Q: What is the target?

A: A DUF2344 domain-containing protein from a Synergistaceae bacterium, or possibly one domain of it. Its site is mostly helices and loops, mixing greasy patches with charged side chains.

Q: Here is the target sequence: MFRIRIIFKKSGWITHLNHMDLPNLFSRAAKRAGLEQEYTQGYSPRPRTSFGPPLAIGVTGENEPAEFWFANWDENSQNKWNDNLPEGIKILRSAEVEGPVLSQSCNAAVYEIQKTDKELPELALNVLEEMIEKEAILYQSSFQSGLIILTIGRVERCSAGKMVRTLQENEFCSGWSDLRIVRRIVGSWDSKTNSVLSVI

And the starting minibinder: MSEEEEEEIRRRFQSETNSAIMEAHNLFADGKITKEESNKKRKEGLKEVVEKYKKYASVFEKIGYPKEQFAQLLRKL

Folding the sequences together gives this model.
């Protein structure tokens, strides 16, 4: 039995696919690629999977984590799996892993936020910082030429939707329609390097 | 229109968009259609969902449902 952790990208039109459908999407592609998954126990067994914190609809995920358990795995498996995934979903890296469950390593994330048609003012960062400090943990923030980058801990407490509502309520955008949001990485915060470490 | 009704429209759009994507993918994954046929089926299905729901564009703008995400979906079709 191989416990495989992946890092994948979700971009383009596939960002409209609900995060909750990703386990089925990946698992059916894996089966077509000749990968045999371990199933859960119980009345309605399902392929065993684990995913990072939910990725809001419309947010690009650049380095999203997931785990799968296979009876078979070799050096060609990632490419075969990718060949059966739809446009916009791509496995970037894979590794056999041991140790604690994925969720224990998924406590922080880096988000990138900008407007699509003009620059956000620096004041927009200030309102996001205040919201994040109330709801979660703000490790780092930066602003450069309308681009906001946020490093957030207890990431499950601060969704992209909440960020959008905060900006909208403070009149920095009309809503999701004005914004481009990217989740750059999900992983664990490392205070020694002041960075979010990849789960692989 | 009430906030509950607007949310229901959003949920239906999301559900139908998901169904269009997953139906095409599952047929391909089950070996029933080719990858090219799956891509075509997905595009046709998404186009149908967009056409069905474009009369609600003002609802999406009001409730903050992402106009850019909606436009992105259209540009990919």
């Amino acid at each position: 039995m191989f416990r495989i952790r992946i890092i994948f990208k979700k971009s383009g039109w596939i960002t409209h696919l609900n995060h909750m459908d990703l386990p089925n999407l990946f698992s059916r592609a894996a089966k077509r690629a000749g990968l045999e998954q371990e199933y859960t126990q119980g009345y309605s067994p399902r392929p065993r999977t684990s995913f990072g914190p939910p990725l809001a609809i419309g947010v690009t995920g650049e380095n999203e984590p997931a785990e799968f358990w296979f009876a078979n795995w070799d050096e060609n498996s990632q490419n075969k799996w990718n060949d059966n995934l739809p446009e916009g979903i791509k496995i970037l890296r894979s590794a056999e892993v041991e140790g604690p469950v994925l969720s224990q390593s998924c406590n922080a994330a880096v988000y990138e936020i900008q407007k699509t048609d003009k620059e956000l003012p620096e004041l927009a960062l200030n309102v996001l910082e205040e919201m994040i400090e109330k709801e979660a943990i703000l490790y780092q923030s930066s602003f450069q030429s309308g681009l906001i980058i946020l490093t957030i801990g207890r990431v499950e407490r601060c969704s992209a939707g909440k960020m959008v509502r905060t900006l909208q309520e403070n009149e920095f955008c009309s809503g999701w329609s004005d914004l481009r949001i990217v989740r750059r990485i999900v992983g664990s915060w490392d205070s020694k390097t002041n960075s979010v470490l990849s789960v692989i | 229109m009430s906030e509950e009704e607007e949310e229901e429209i959003r949920r239906r759009f999301q559900s139908e968009t998901n169904s269009a994507i997953m139906e095409a993918h599952n047929l391909f994954a089950d070996g029933k259609i080719t990858k090219e046929e799956s891509n075509k089926k997905r595009k046709e299905g998404l186009k149908e969902v967009v056409e069905k729901y474009k009369k609600y564009a003002s609802v999406f703008e009001k409730i903050g449902y992402p106009k850019e995400q909606f436009a992105q979906l259209l540009r990919k079709l």

How do they meet?

A: The binder's first helix lies along target Trp13, Leu17, Asp21, Leu25, Arg28 and Arg32, while its fourth reaches target His16 and Ser177. All structures and binding changes here are computed by a model that judges predicted interfaces, not measured. Each design makes swaps in the binder, working from the current lead.

Q: Take Asn18 to Arg and Pro66 to Met. Asn18 hydrogen-bonds to target Asp21 and the backbone of target Asn18; Pro66 rests on target Trp176. Worth it?

A: Probably not; binding is predicted to fall sharply. Arg18 forms a salt bridge with target Asp21 but loses the backbone bond, and Met66 shifts to target Ile57. A long side chain may fit poorly at 18, though either swap could be responsible.

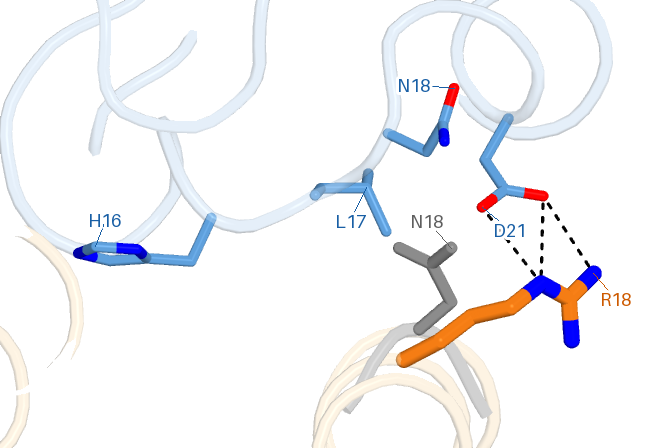
Asn18 to Arg near target Asn18 and Asp21, with the old side chain gray, the new one orange and target residues blue. Throughout, dashed lines are the polar contacts of just the one model drawn; the discussion ignores those that don't recur across predictions.

Q: Summarise the effect of Phe28 to Leu, Asp30 to Gly and Lys62 to Tyr. Phe28 lies against target Arg32 and Asn84, Asp30 pairs with target Arg28, and Lys62 grazes target Gln168.

A: Greatly reduced predicted binding, with no reliable placement of the binder. Losing a ring and a salt bridge could both matter, and glycine may loosen the helix.

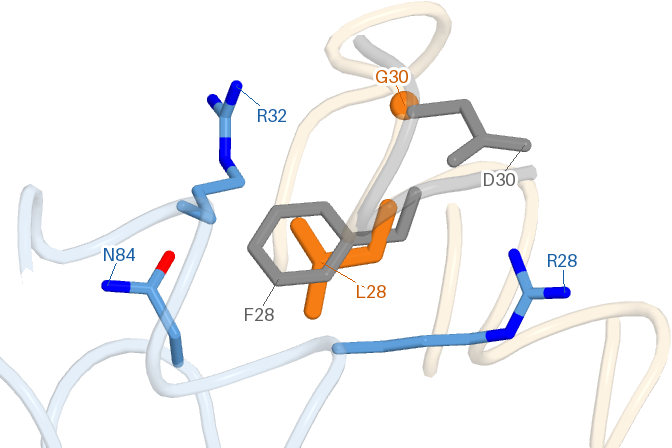
Phe28 to Leu and Asp30 to Gly, with target Arg28, Arg32 and Asn84.

Q: What's the verdict on Phe28 to His, Gly31 to Leu and Phe70 to Leu? Gly31 just brushes target Arg32, and Phe70 target His16.

A: Unfavourable, with weaker predicted binding. His28 keeps the old ring's partners, Leu31 leans on target Arg32, and Leu70 has no lasting contact. The contacts don't explain the drop.

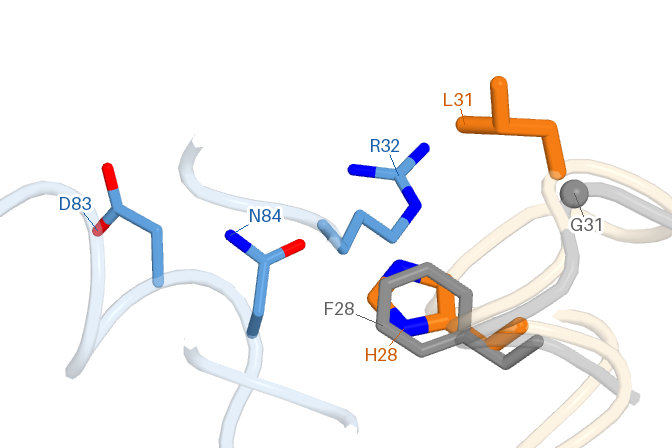
Phe28 to His and Gly31 to Leu, with target Arg32, Asp83 and Asn84.

Q: Good or bad: Gln14 to Glu, Asn18 to Leu and Gln69 to Glu? Gln14 touches target Ile57, Asn18 makes its hydrogen bonds, and Gln69 meets target His16 and bonds to target Gly58's backbone.

A: Very bad, by prediction, and the binding mode is uncertain. Leucine's side chain cannot hydrogen-bond, and glutamate cannot donate a bond as glutamine does, so lost polar pairing is plausible.

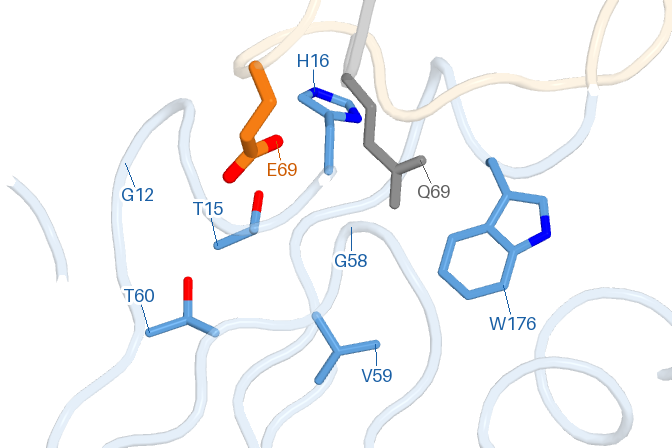
Gln69 to Glu, with target His16, Gly58 and Trp176.

Q: Are His25 to Phe and Glu61 to Arg harmful or helpful? His25 touches target Leu25 and bonds to its backbone; Glu61 skims target Ser174.

A: Helpful, the model predicts, and this becomes the current lead. Phe25 gives up the hydrogen bond but nestles among target Leu25, Arg28 and Pro86, largely greasy surroundings that should suit a nonpolar ring. Arg61 has no steady partner, so Phe25 is the likelier cause, though it isn't isolated.

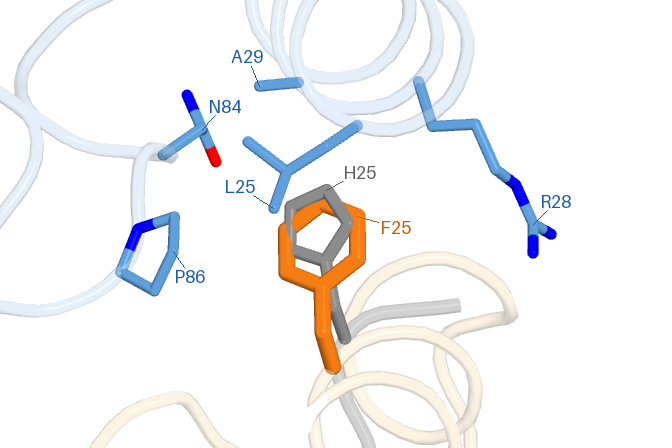
His25 to Phe, with target Leu25, Arg28 and Pro86.

Q: Is it worth trying Phe28 to Lys, Pro66 to Gln and Glu68 to Thr? Phe28 still covers target Arg32 and Asn84; the other two graze target Ser177.

A: Probably not; a large loss of binding is predicted. Thr68 bonds to the backbone of target Trp176 and Ser177, but Gln66 finds no partner, Lys28 makes only glancing contact, and binder Lys35 loses its backbone bonds to the target. Lysine may sit poorly beside the similarly positive target Arg32.

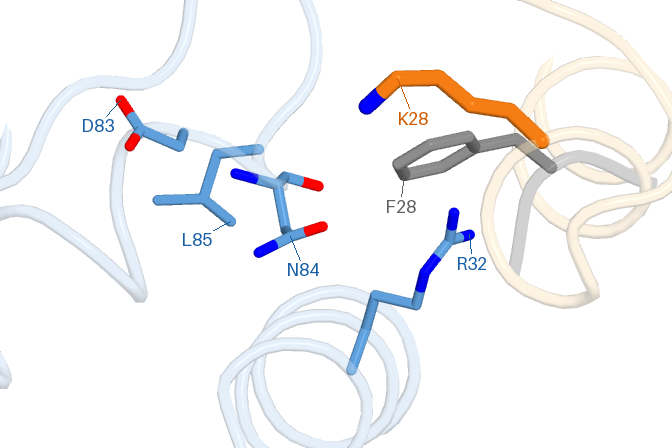
Phe28 to Lys, with target Arg32, Asp83 and Asn84.

Q: What follows from Asp30 to Glu, Glu68 to Tyr and Phe70 to Thr? Asp30 pairs with target Arg28, Glu68 brushes target Ser177 and Arg180, and Phe70 has no steady contact.

A: Essentially unaltered predicted binding, so the current lead stays. Glu30 preserves the salt bridge, Tyr68 skims target Trp176, and Thr70 reaches target His16. Either acid seems to serve at 30.

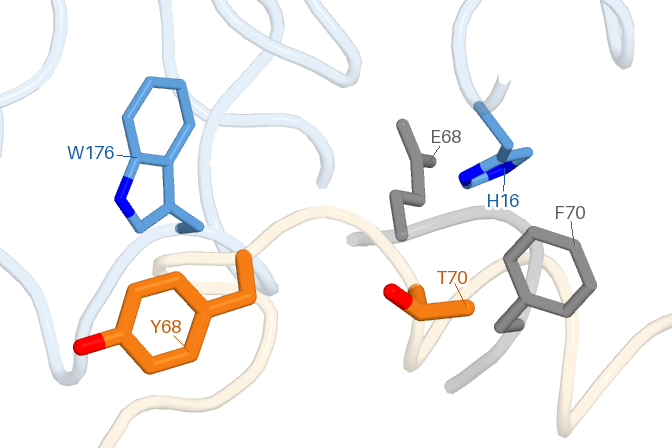
Glu68 to Tyr and Phe70 to Thr near target His16 and Trp176, with the old binder laid onto the new pose.

Q: Your verdict on Glu6 to Ile and Asn18 to Asp? Glu6 has no regular partner; Asn18 bonds to target Asp21 and target Asn18's backbone.

A: Neutral. Predicted binding hardly moves, and neither swap is kept. Ile6 remains unengaged. Asp18 holds the backbone bond despite the like charge of target Asp21, suggesting that size and this bond outweigh charge here.

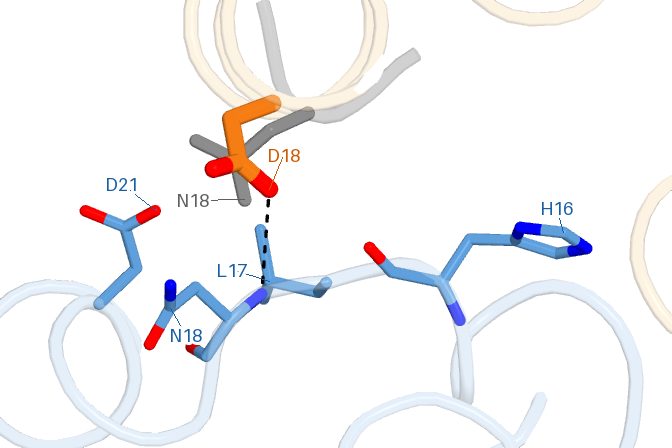
Asn18 to Asp, with target Leu17, Asn18 and Asp21.

Q: Good or bad: Phe25 to His, Asn26 to Gln and Ile63 to Asp? Phe25 fills its greasy patch, Asn26 bonds to target Arg28, and Ile63 grazes target Gln168 and Ser174.

A: Bad: predicted binding falls steeply, with no dependable pose. The starting binder docks with His25, so that reversal seems an incomplete explanation. A charge replacing Ile63 might disturb the binder's third helix.

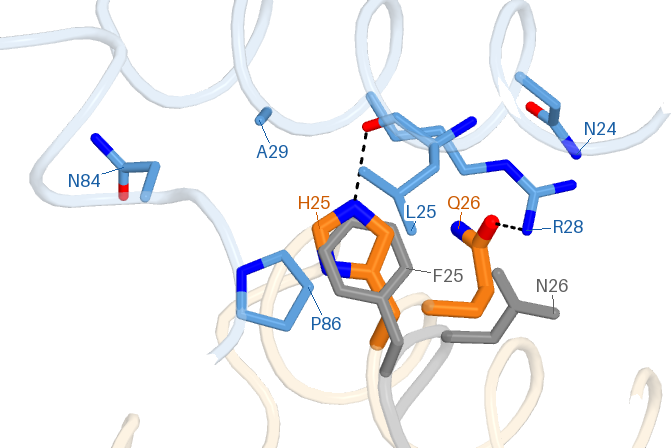
Phe25 to His and Asn26 to Gln, with target Leu25, Arg28 and Pro86.

Q: Do Phe25 to Met, Gly31 to Gln and Phe70 to Leu harm or help? Phe25 meets target Leu25, Arg28 and Pro86, Gly31 brushes target Arg32, and Phe70 lacks a partner.

A: They harm predicted binding badly, and the model cannot settle on a complex. Flexible methionine may be a poor substitute for a flat ring, or the loop may need glycine's backbone freedom at 31.

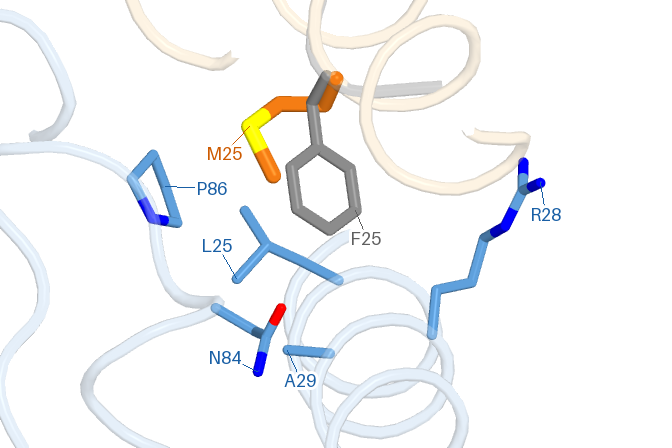
Phe25 to Met, with target Leu25, Arg28 and Pro86.

Q: Are Phe28 to Leu and Arg42 to Glu worthwhile? Phe28 presses against target Arg32 and Asn84, and Arg42 forms a salt bridge with target Glu87.

A: Probably not; binding is expected to weaken. Leu28 scarcely reaches those partners, and Glu42 loses the bridge, leaving one acid near another. Both plausibly contribute.

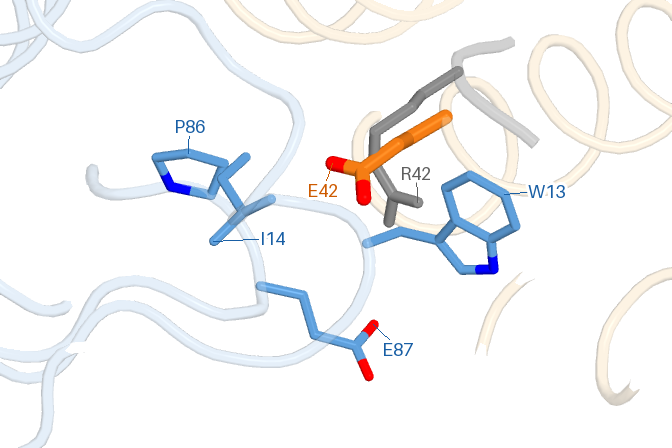
Arg42 to Glu, with target Trp13, Pro86 and Glu87.

Q: Sum up Asn18 to Tyr, Asn26 to Tyr and Tyr65 to Leu. The asparagines bond to target Asp21 and Arg28 respectively, while Tyr65 skims target His16, Trp176 and Ser177.

A: Reduced predicted binding. The tyrosines touch the same partners without hydrogen-bonding, the backbone bond from 18 disappears, and Leu65 rests on target His16. Bulk seems a poor replacement for short polar links.

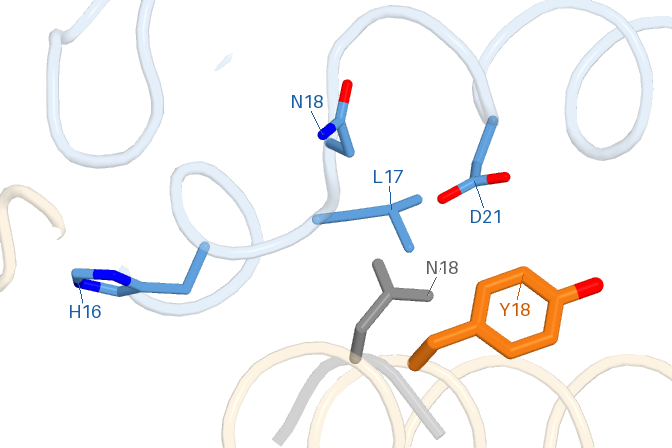
Asn18 to Tyr, with target Leu17, Asn18 and Asp21.

Q: What's the verdict on Lys67 to Tyr and Phe70 to Leu? Lys67 grazes target Trp176, and Phe70 has no steady contact.

A: Favourable: predicted binding improves, making this the current lead. Tyr67 has no regular partner, but Leu70 and binder Pro66 settle against target His16, and binder Gly64's backbone bonds to target Trp176. The region may seat more snugly. Leu70 also appears in two weaker designs, so it guarantees nothing.

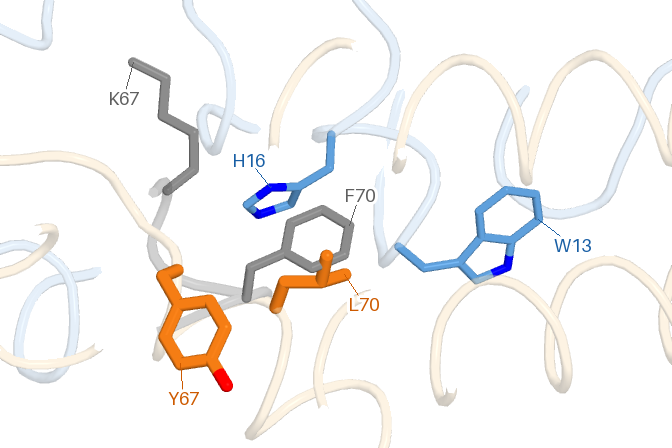
Lys67 to Tyr and Phe70 to Leu near target Trp13 and His16, with the old binder laid onto the new pose.

Q: Good or bad: Phe13 to Tyr and Tyr65 to Trp? Phe13 makes no lasting contact; Tyr65 brushes target Ile57 and Trp176.

A: Neither, according to the prediction, so both are dropped. Tyr13 stays unengaged. The broader Trp65 lies against target Ile57, but an added contact evidently need not bring a gain.

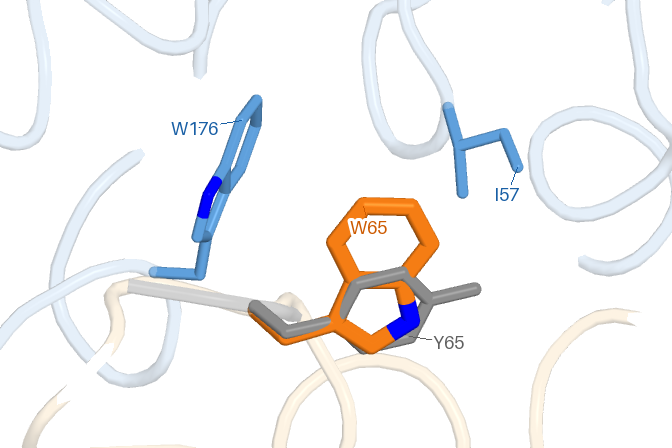
Tyr65 to Trp, with target Ile57 and Trp176.

Q: Harmful or helpful: Ile21 to Leu, Asn26 to Gln and Glu68 to Tyr? Ile21 sits against target Trp13 and Leu17, Asn26 bonds to target Arg28, and Glu68 skims target Ser177.

A: Harmful, as modelled. All three keep their partners, yet binder Met22 loses touch with target Asp21, and binder Ala29 with target Arg28. Even conservative swaps may shift the first helix.

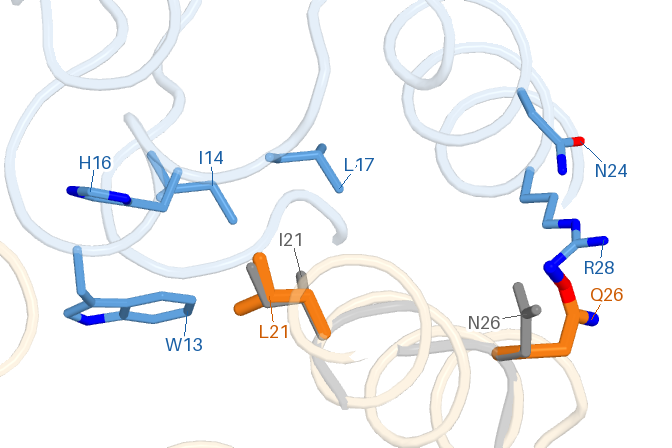
Ile21 to Leu and Asn26 to Gln, with target Trp13, Leu17 and Arg28.

Q: Consider Asn18 to Asp, Tyr65 to Trp and Leu77 to Glu. Asn18 bonds to target Asn18 and Asp21, Tyr65 grazes target Ile57 and Trp176, and Leu77 has no steady partner. Worth it?

A: Probably, yes. A gain in binding is predicted, and this becomes the current lead. Asp18 keeps the backbone bond and touches target Leu17, Trp65 meets target Ile57, and binder Gln14 bonds to target His16's backbone. However, Asp18 and Glu77 lie near like charges, target Asp21 and Glu87. Asp18 and Trp65 each appear earlier in neutral designs, so the cause is unclear.

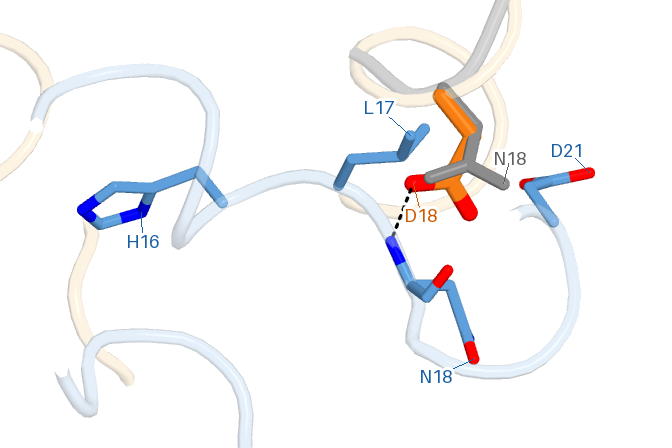
Asn18 to Asp, with target His16, Leu17, Asn18 and Asp21.

Q: Summarise the effect of Phe28 to Glu, Arg42 to Leu and Glu77 to Asp. Phe28 covers target Arg32 and Asn84, Arg42 touches target Trp13 and pairs with target Glu87, and Glu77 sits near that acid.

A: Reduced predicted binding. Glu28 only grazes target Arg32 despite their opposite charges, and Asp77 has no partner. Leu42 keeps target Trp13, while binder Lys43 takes over the salt bridge. Losing the ring's broad contact is a likely cost.

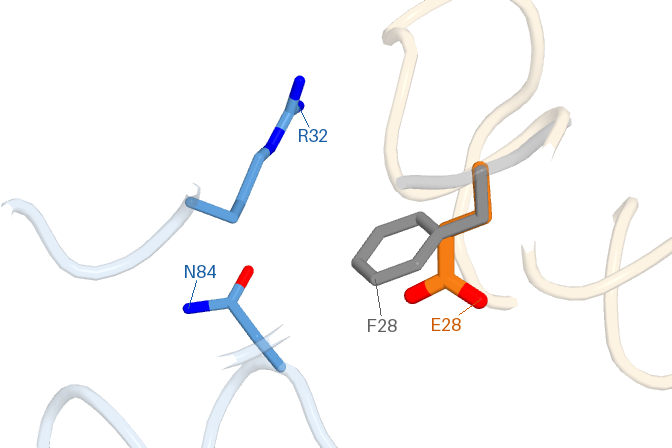
Phe28 to Glu, with target Arg32 and Asn84.

Q: Which design is best overall?

A: The one carrying Asp18, Phe25, Arg61, Trp65, Tyr67, Leu70 and Glu77. Its modelled interface is confident, and its predicted binding far exceeds the starting binder's.

Its sequence is: MSEEEEEEIRRRFQSETDSAIMEAFNLFADGKITKEESNKKRKEGLKEVVEKYKKYASVFRKIGWPYEQLAQLLRKE

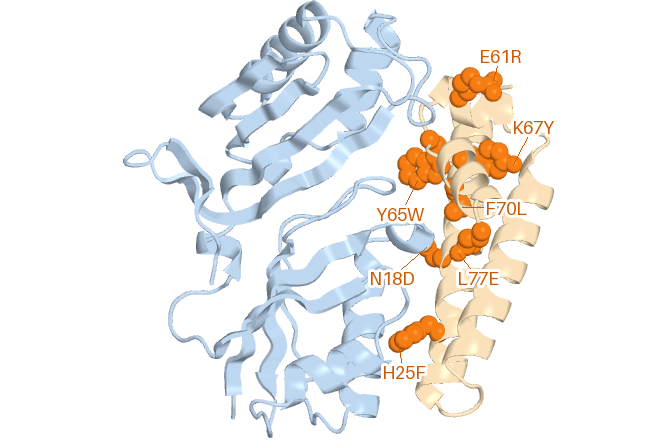
The whole final complex, target pale blue and binder pale orange, with side chains that differ from the start as orange spheres.

Q: What does this target want from a binder?

A: The predictions favour a closely fitted first helix: Ile21 against target Trp13 and Leu17, Met22 and Phe25 against target Leu25, and Phe28 over target Arg32 and Asn84. They favour short polar side chains at 18 and 26, an acid at 30 for target Arg28, and a positive charge at 42 for target Glu87. Further along, binder Trp65 covers target Ile57, while Pro66, Gln69 and Leu70 surround target His16.

Since the swaps come in groups, individual preferences remain inferences. Still, the predictions argue against bulky or greasy residues at 18, an acid at 42, and replacing Phe25, Phe28, Gly31 or Pro66.